The starting design was a 69-residue minibinder that lay with its second and third helices against a mostly helical surface of its target, the transcription factor NusA N-terminal domain-containing protein from an Acidobacteriota bacterium.

Target sequence: MSNEIFQAIEQVGREKGIEVDIIIQAVEDAYAAAAKKYFRTKEDLGAKFDRETGALAVFARKKIVEAVTDPDLEISPDEAQEMALPANEEGMVEIPKPREELAQLGRIAAQAAKQIIFQKVREAERDNVYKEYIPVAHR

Starting design: MSSFDVEKLKEELKEYFEEHPDELPDLYLRAIFKFVAAAARGEISEEEAEEMLEEIFEFGEERLKEKLQ

Predicted structure:
Amino acid sequence: MSNEIFQAIEQVGREKGIEVDIIIQAVEDAYAAAAKKYFRTKEDLGAKFDRETGALAVFARKKIVEAVTDPDLEISPDEAQEMALPANEEGMVEIPKPREELAQLGRIAAQAAKQIIFQKVREAERDNVYKEYIPVAHR
Amino acid sequence: MSSFDVEKLKEELKEYFEEHPDELPDLYLRAIFKFVAAAARGEISEEEAEEMLEEIFEFGEERLKEKLQ
């Protein structure tokens, strides 16, 4: 199954000399920030781009603790188990935002992602021109 | 291949959304990277890519309003 989105990301990376991970991280950061603003939440939001499917997920990171004092950042072991949420090596779980809620992020998140992606492309173009200019100068 | 057809890409993205209406963030992301890649290859200008993206964003927002009604 081809992932046309990831192929397009790779094409941008090849054409402009940008590492794919940098492009993906920028998109993930933009969507997480927009989601945090839209939901007006103190939760620790992150986003993950799935390279195989091209899907973008947004989630809240919470630490598993026995006595929850801050429900925005913490979750009990019983609740994590009831949600069937796997913990990572640091005792954190990722609680996905429902996709129906993600549809409401709307144009603001998309505009932020667009601007950051174009900015990364422009930065890479300046870096490539600078590198080429310096090496060809005879000394 | 022989030429880039920006209108065909736009229609393909709208068709994708109609097949996957719960995936509006994915529609926007697909559009962004496809038009950015075309601009990176020099097939369209950055300004033209932004214009097409605005059309896709407006399309998605209109469909979102209909879904919430």

Every structure and binding outcome here was computed, and none was measured.

Helix 2 of the binder supplied much of the hydrophobic contact. Its L29 met target F49, its F33 sat among target I5, I9, I23, V27 and I117, and its V36 touched target V12, I117 and F118. Helix 3 laid F57 against target R107, A110 and Q111, and presented glutamates to the target's basic R107, K114 and R122. Each variant was made from the best design at the time, called the parent sequence, and compared with it.

F57L in the binder was expected to lower affinity for the target. The leucine, on helix 3, still touched target R107 and Q111 but no longer reached A110, and binder I32 lost its contact with target K114. An alanine leaves a shallow hollow on a helix surface, which the ring probably covered better than the shorter leucine. The edit was dropped.

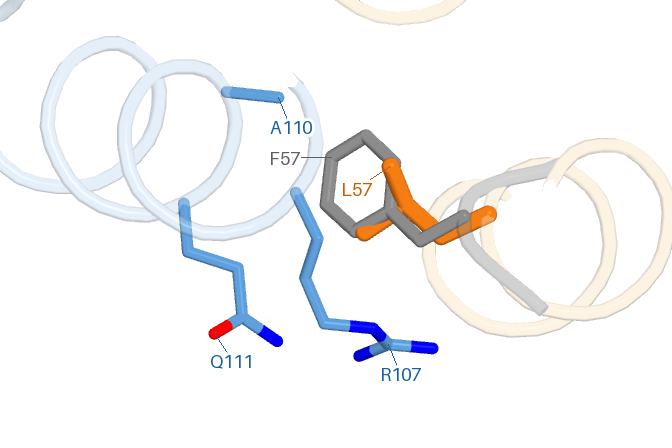
Binder edit F57L beside target R107, A110 and Q111, with the old side chain gray, the new one orange and target residues blue. Only one of the repeated predictions is pictured each time, with dashes for its possible hydrogen bonds; a bond that most other predictions lack is treated as absent in the text.

Introduced together, D26E and E61D were a predicted improvement for binding. On helix 2, the longer E26 kept the salt bridge to target R99, added contact with target I5 and A55, and hydrogen-bonded to the backbone of target L56. On helix 3, the shorter D61 gave up target G106 but kept its hold on target R107, including a backbone hydrogen bond, and formed a salt bridge with it. Both acids seemed to fit better at their new lengths, though neither edit could be credited alone. This variant became the parent sequence.

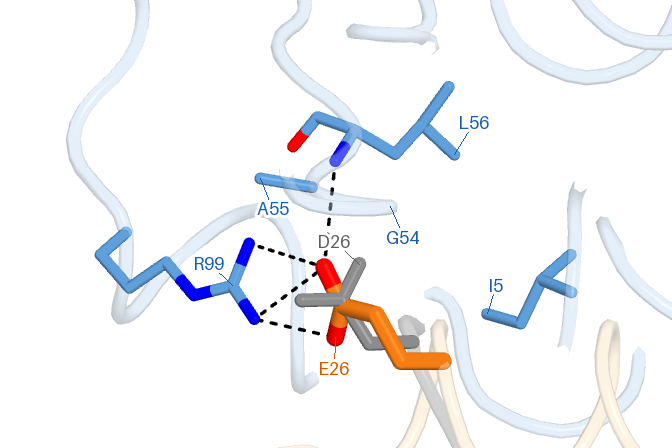
Binder edit D26E with target I5, G54, A55, L56 and R99.

With I32V, the binder was expected to bind less tightly. Valine touched target A110 and K114 from helix 2 just as isoleucine had, but binder V36 lost target I117 and binder E54 lost its salt bridge to target K114. Removing one carbon may have loosened the surrounding packing, so I32 stayed.

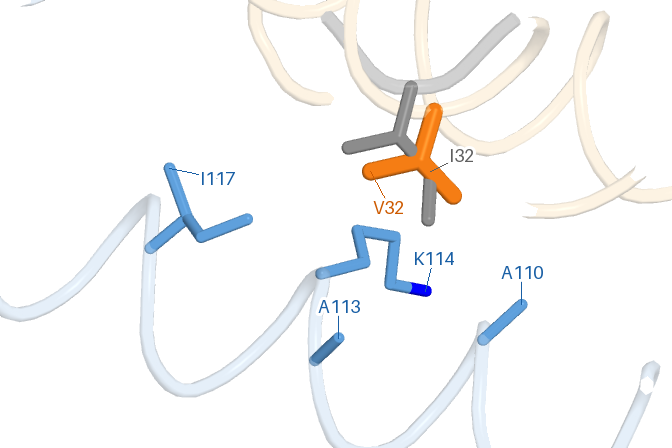
Binder edit I32V with target A110, A113, K114 and I117.

The F33L variant was predicted to roughly match the parent sequence as a binder. Leucine kept target A8 and I9 but fell short of I23, V27 and I117, which the ring had reached. Meanwhile binder L29 gained contact with target F49, and the backbone of binder P25 hydrogen-bonded to target Y31. Those gains may have offset the loss, or a medium-sized hydrophobic group may have sufficed. The edit was not carried forward.

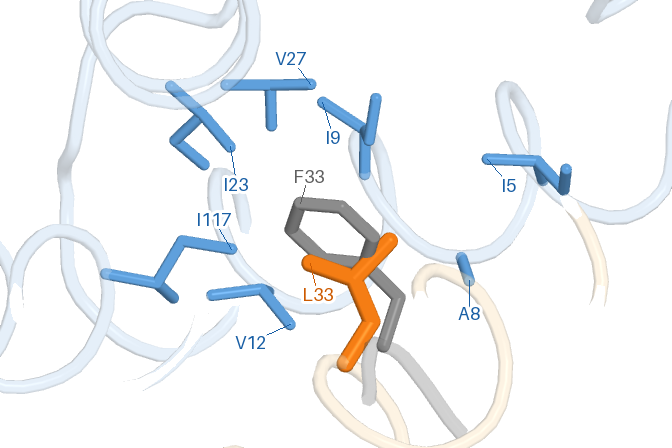
Binder edit F33L among target I5, A8, I9, V12, I23, V27 and I117.

E46Q and L53W in the binder were expected to lower affinity sharply. On helix 3, Q46 still lay against target F118 and no longer put a negative charge near target E125, but it lost the salt bridge to target R122. W53 kept the leucine's contact with target K114 and added F118. The missing charge pair or the bulk of tryptophan could have been responsible, and the variant did not separate them. Both edits were discarded.

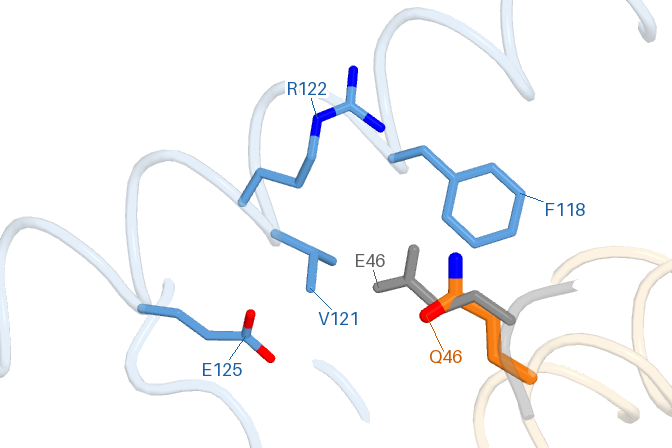
Binder edit E46Q with target F118, V121, R122 and E125.

Introduced into this binder, Y28S was a large predicted setback. The tyrosine on helix 2 had covered target G106, R107 and A110, whereas serine only grazed target Y31, G106 and A110. Contacts shifted elsewhere too, and the salt bridge from binder E54 to target K114 disappeared. Glycine and alanine leave a flat surface that suits an aromatic ring, and serine was probably too small to cover it. Y28 was retained.

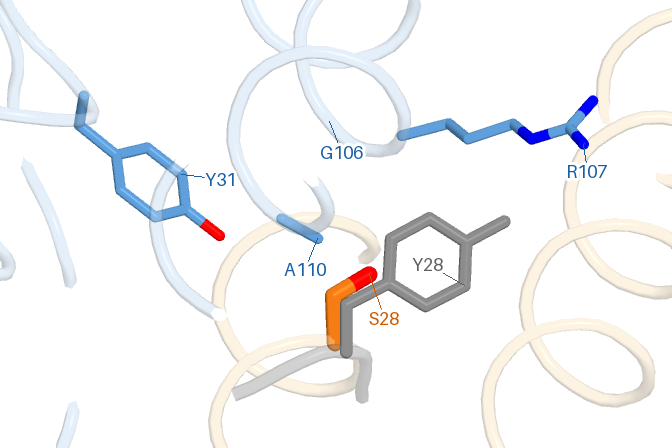
Binder edit Y28S with target Y31, G106, R107 and A110.

With F33S, the binder was expected to bind less tightly. Serine made only glancing contact with target I5, A8 and I9, and the ring's contacts with target I23, V27 and I117 were gone. Binder L29 again picked up target F49. Unlike leucine, a small polar side chain presumably left this oily pocket poorly filled, and the parent sequence stood.

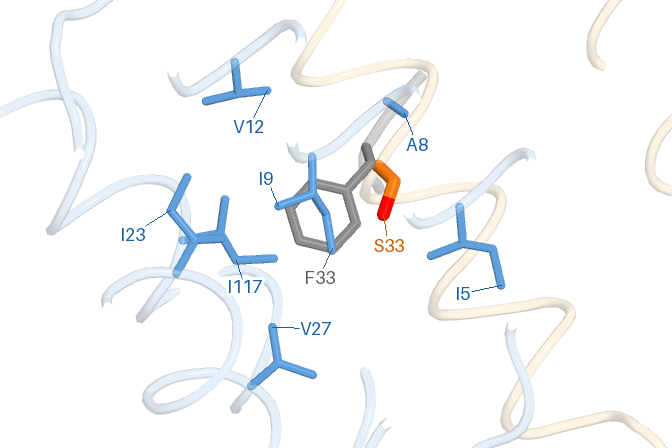
Binder edit F33S among target I5, A8, I9, V12, I23, V27 and I117.

Against F33G, the parent sequence was predicted to be by far the better binder, and it was kept. The variant could not be placed reliably on the target, so there were no new contacts to read. Glycine would leave the pocket empty and also tends to destabilize a helix, which might explain a larger penalty than serine's.

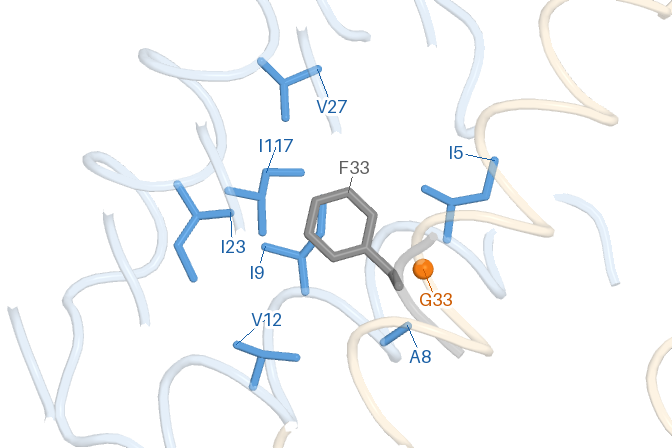
Binder edit F33G with target I5, A8, I9, V12, I23, V27 and I117.

F33K in the binder was expected to lower affinity greatly and was set aside. Here too, no dependable arrangement of the complex emerged. Lysine has the length to enter the pocket, but would bury a charge among the target's isoleucines and valine. Taken together, the edits at this position suggested a need for nonpolar bulk, though not necessarily a ring.

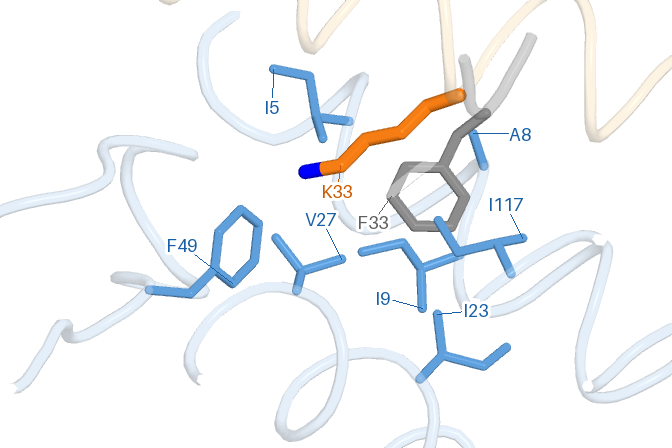
Binder edit F33K with target I5, A8, I9, I23, V27, F49 and I117.

Introduced into helix 3, E54D was computed to be a neutral change for binding. Aspartate kept the hydrogen bond to target Q111 and the salt bridge to target K114, while losing the one to target R107. Binder A37 also slipped away from target Q11. The bridge to R107 appeared dispensable, perhaps because binder D61 also engaged that arginine. The parent sequence kept E54.

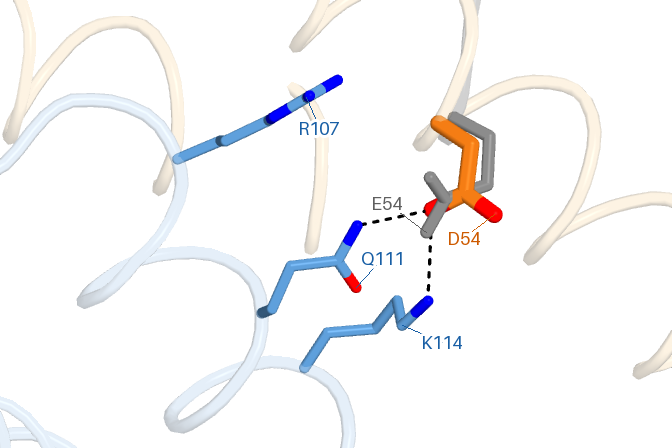
Binder edit E54D with target R107, Q111 and K114.

With A37Y, the binder was expected to bind more tightly. The alanine on helix 2 had touched only target Q11, while tyrosine extended along target Q11, V12 and E15. Binder A40 traded its contact with target E15 for a backbone hydrogen bond to target K16, and binder L29 gained target F49. A ring with a polar tip plausibly suited this stretch, where a valine lay between polar side chains. The edit joined the parent sequence.

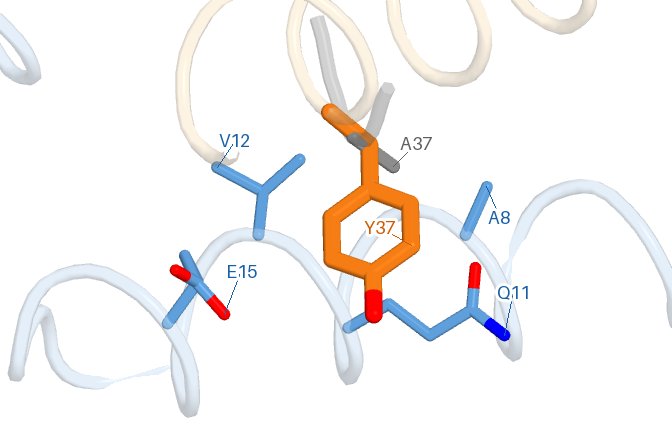
Binder edit A37Y with target A8, Q11, V12 and E15.

Compared with E26I, the parent sequence was predicted to remain the better binder. Isoleucine preserved the contacts with target I5 and A55 but could form neither the salt bridge to target R99 nor the hydrogen bond to the backbone of target L56. Binder D22 also lost its backbone hydrogen bond to target R99, and binder L29 lost target F49 and L56. The acid seemed to offer something that packing could not replace, and E26 stayed.

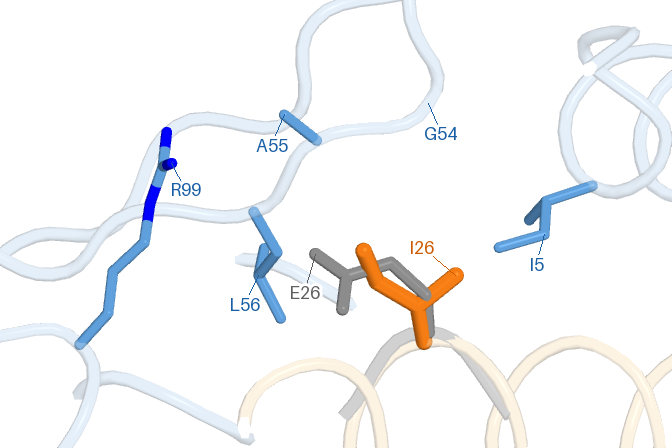
Binder edit E26I with target I5, G54, A55, L56 and R99.

L29Q and F57Y in the binder were expected to lower affinity severely, and the variant had no trustworthy placement on the target. Binder L29 had been enclosed by target I5, V27, Y31, F49 and L56, a likely poor home for a polar amide. Tyrosine added a hydroxyl to the ring that had lain against target R107, A110 and Q111. Either edit could have contributed, and neither was kept.

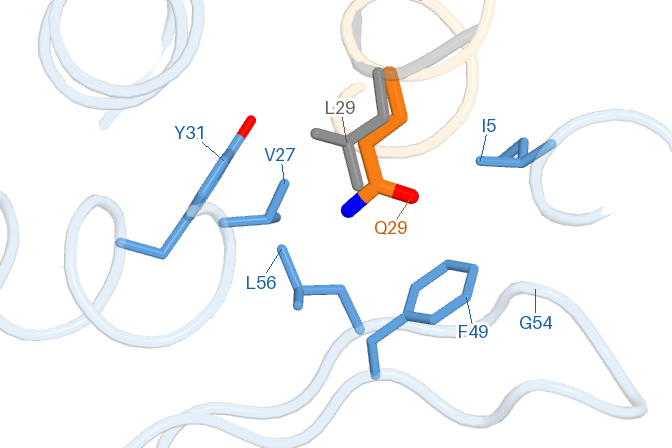
Binder edit L29Q, laid onto the earlier design's pose, with target I5, V27, Y31, F49, G54 and L56.

Introduced into this binder, D61V was a predicted setback. Valine still touched target R107 but lost the hydrogen bond to its backbone, which both glutamate and aspartate had made from this position. That bond, along with a negative charge near the arginine, was probably the value of an acid here. D61 remained.

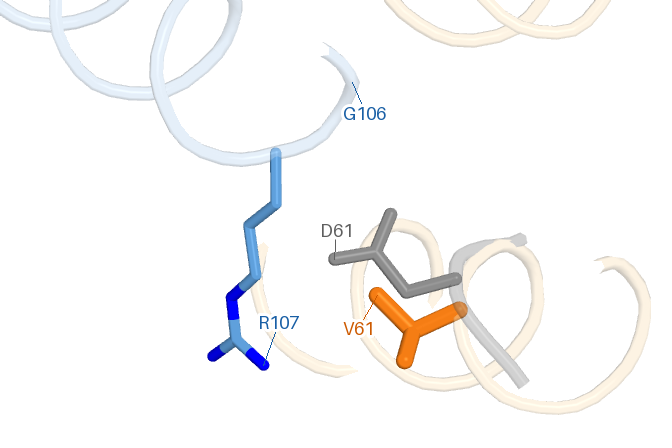
Binder edit D61V with target G106 and R107.

With P25V, the binder was expected to bind more tightly. In the parent sequence, this proline near the start of helix 2 had touched only target L102. Valine kept that contact and reached target Y31 and L56, extending the hydrophobic cluster around binder L29. The added packing apparently outweighed the loss of the hydrogen bond from binder E26 to the backbone of target L56. This variant became the parent sequence.

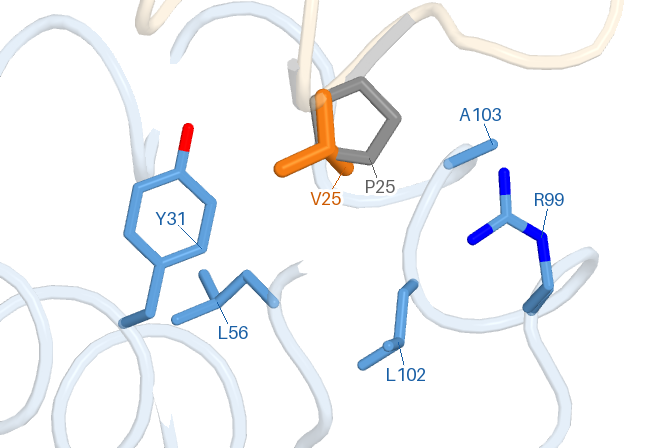
Binder edit P25V with target Y31, L56, R99, L102 and A103.

When F57L was made in this background, the parent sequence was predicted to be much the better binder. Leucine again held target R107 and Q111 and missed A110. This time binder L29 also lost target L56, binder D61 stopped packing against target R107, and binder E50 moved from target F118 to K114. These wider shifts might explain why the penalty was larger than before. F57 was kept.

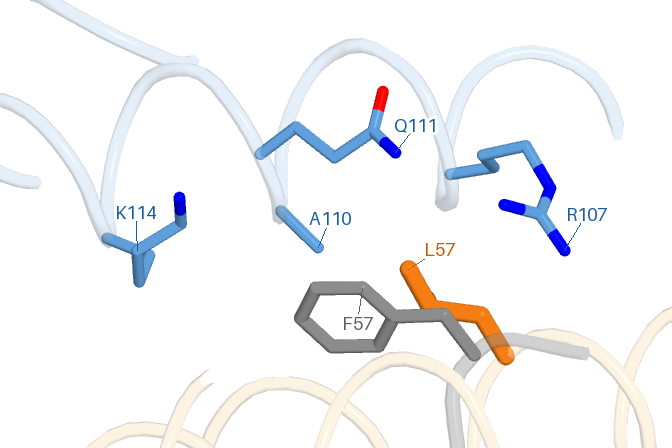
Binder edit F57L with target R107, A110, Q111 and K114.

K34Y and V36F in the binder were expected to lower affinity steeply. On helix 2, Y34 replaced the salt bridge to target E4 with a hydrogen bond and contacts with target E4 and A8. F36 touched target K114 instead of V12, I117 and F118, suggesting that the ring did not fit the valine's niche. Binder E46 lost its bridge to target R122, binder E50 lost target F118, and binder L29 lost target I5. The cost could not be assigned to either edit, and both were dropped.

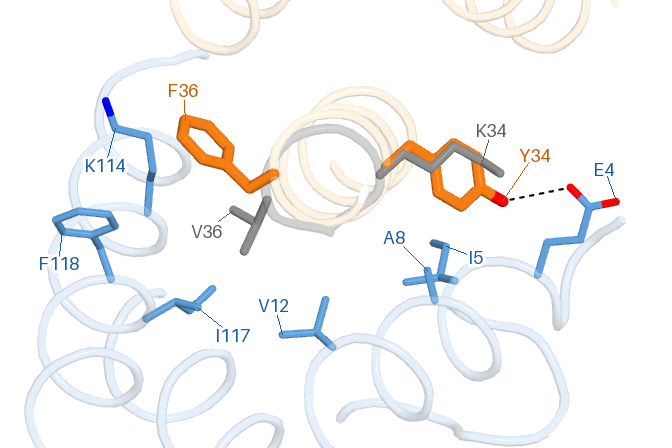
Binder edits V36F and K34Y with target E4, I5, A8, V12, K114, I117 and F118.

The best design overall carried P25V, D26E, A37Y and E61D. It was predicted to bind far better than the starting design, and its interface was modelled with confidence.

Final design: MSSFDVEKLKEELKEYFEEHPDELVELYLRAIFKFVYAAARGEISEEEAEEMLEEIFEFGDERLKEKLQ

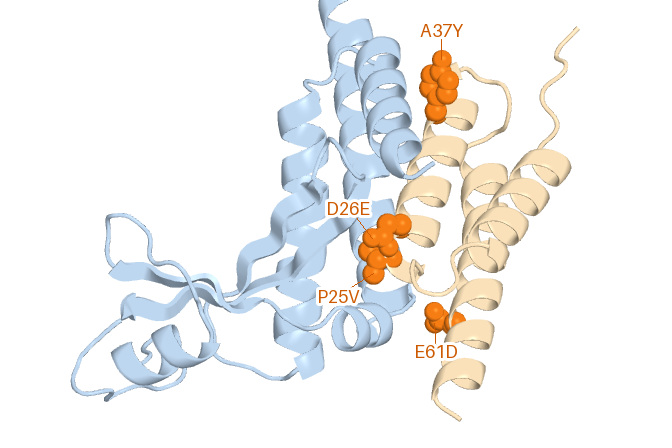
The whole final complex, with the target pale blue, the binder pale orange and the side chains that differ from the start as orange spheres.

The predictions favored a binder with a well-filled hydrophobic face on helix 2. That meant valine at 25 and leucine at 29 against the target's patch around Y31 and L56, isoleucine over valine at 32, and phenylalanine or leucine at 33 in the pocket by target I9. They favored aromatic rings along the target's helices, with binder Y28 and F57 over target A110 and binder Y37 across target Q11, V12 and E15. Around this core they preferred acids, at binder position 26 facing target R99 and at 61 facing target R107, while either acid served at 54.

The predictions disfavored serine, glycine or lysine at binder position 33, smaller side chains at 28, 32 and 57, and nonpolar replacements for the acids at 26 and 61. Evidence for keeping binder L29, K34, V36, E46 and L53 came only from paired edits. With that limit, it argued against putting a polar group into the hydrophobic cluster, and against adding bulk at 36 or 53 while giving up a salt bridge to target E4 or R122.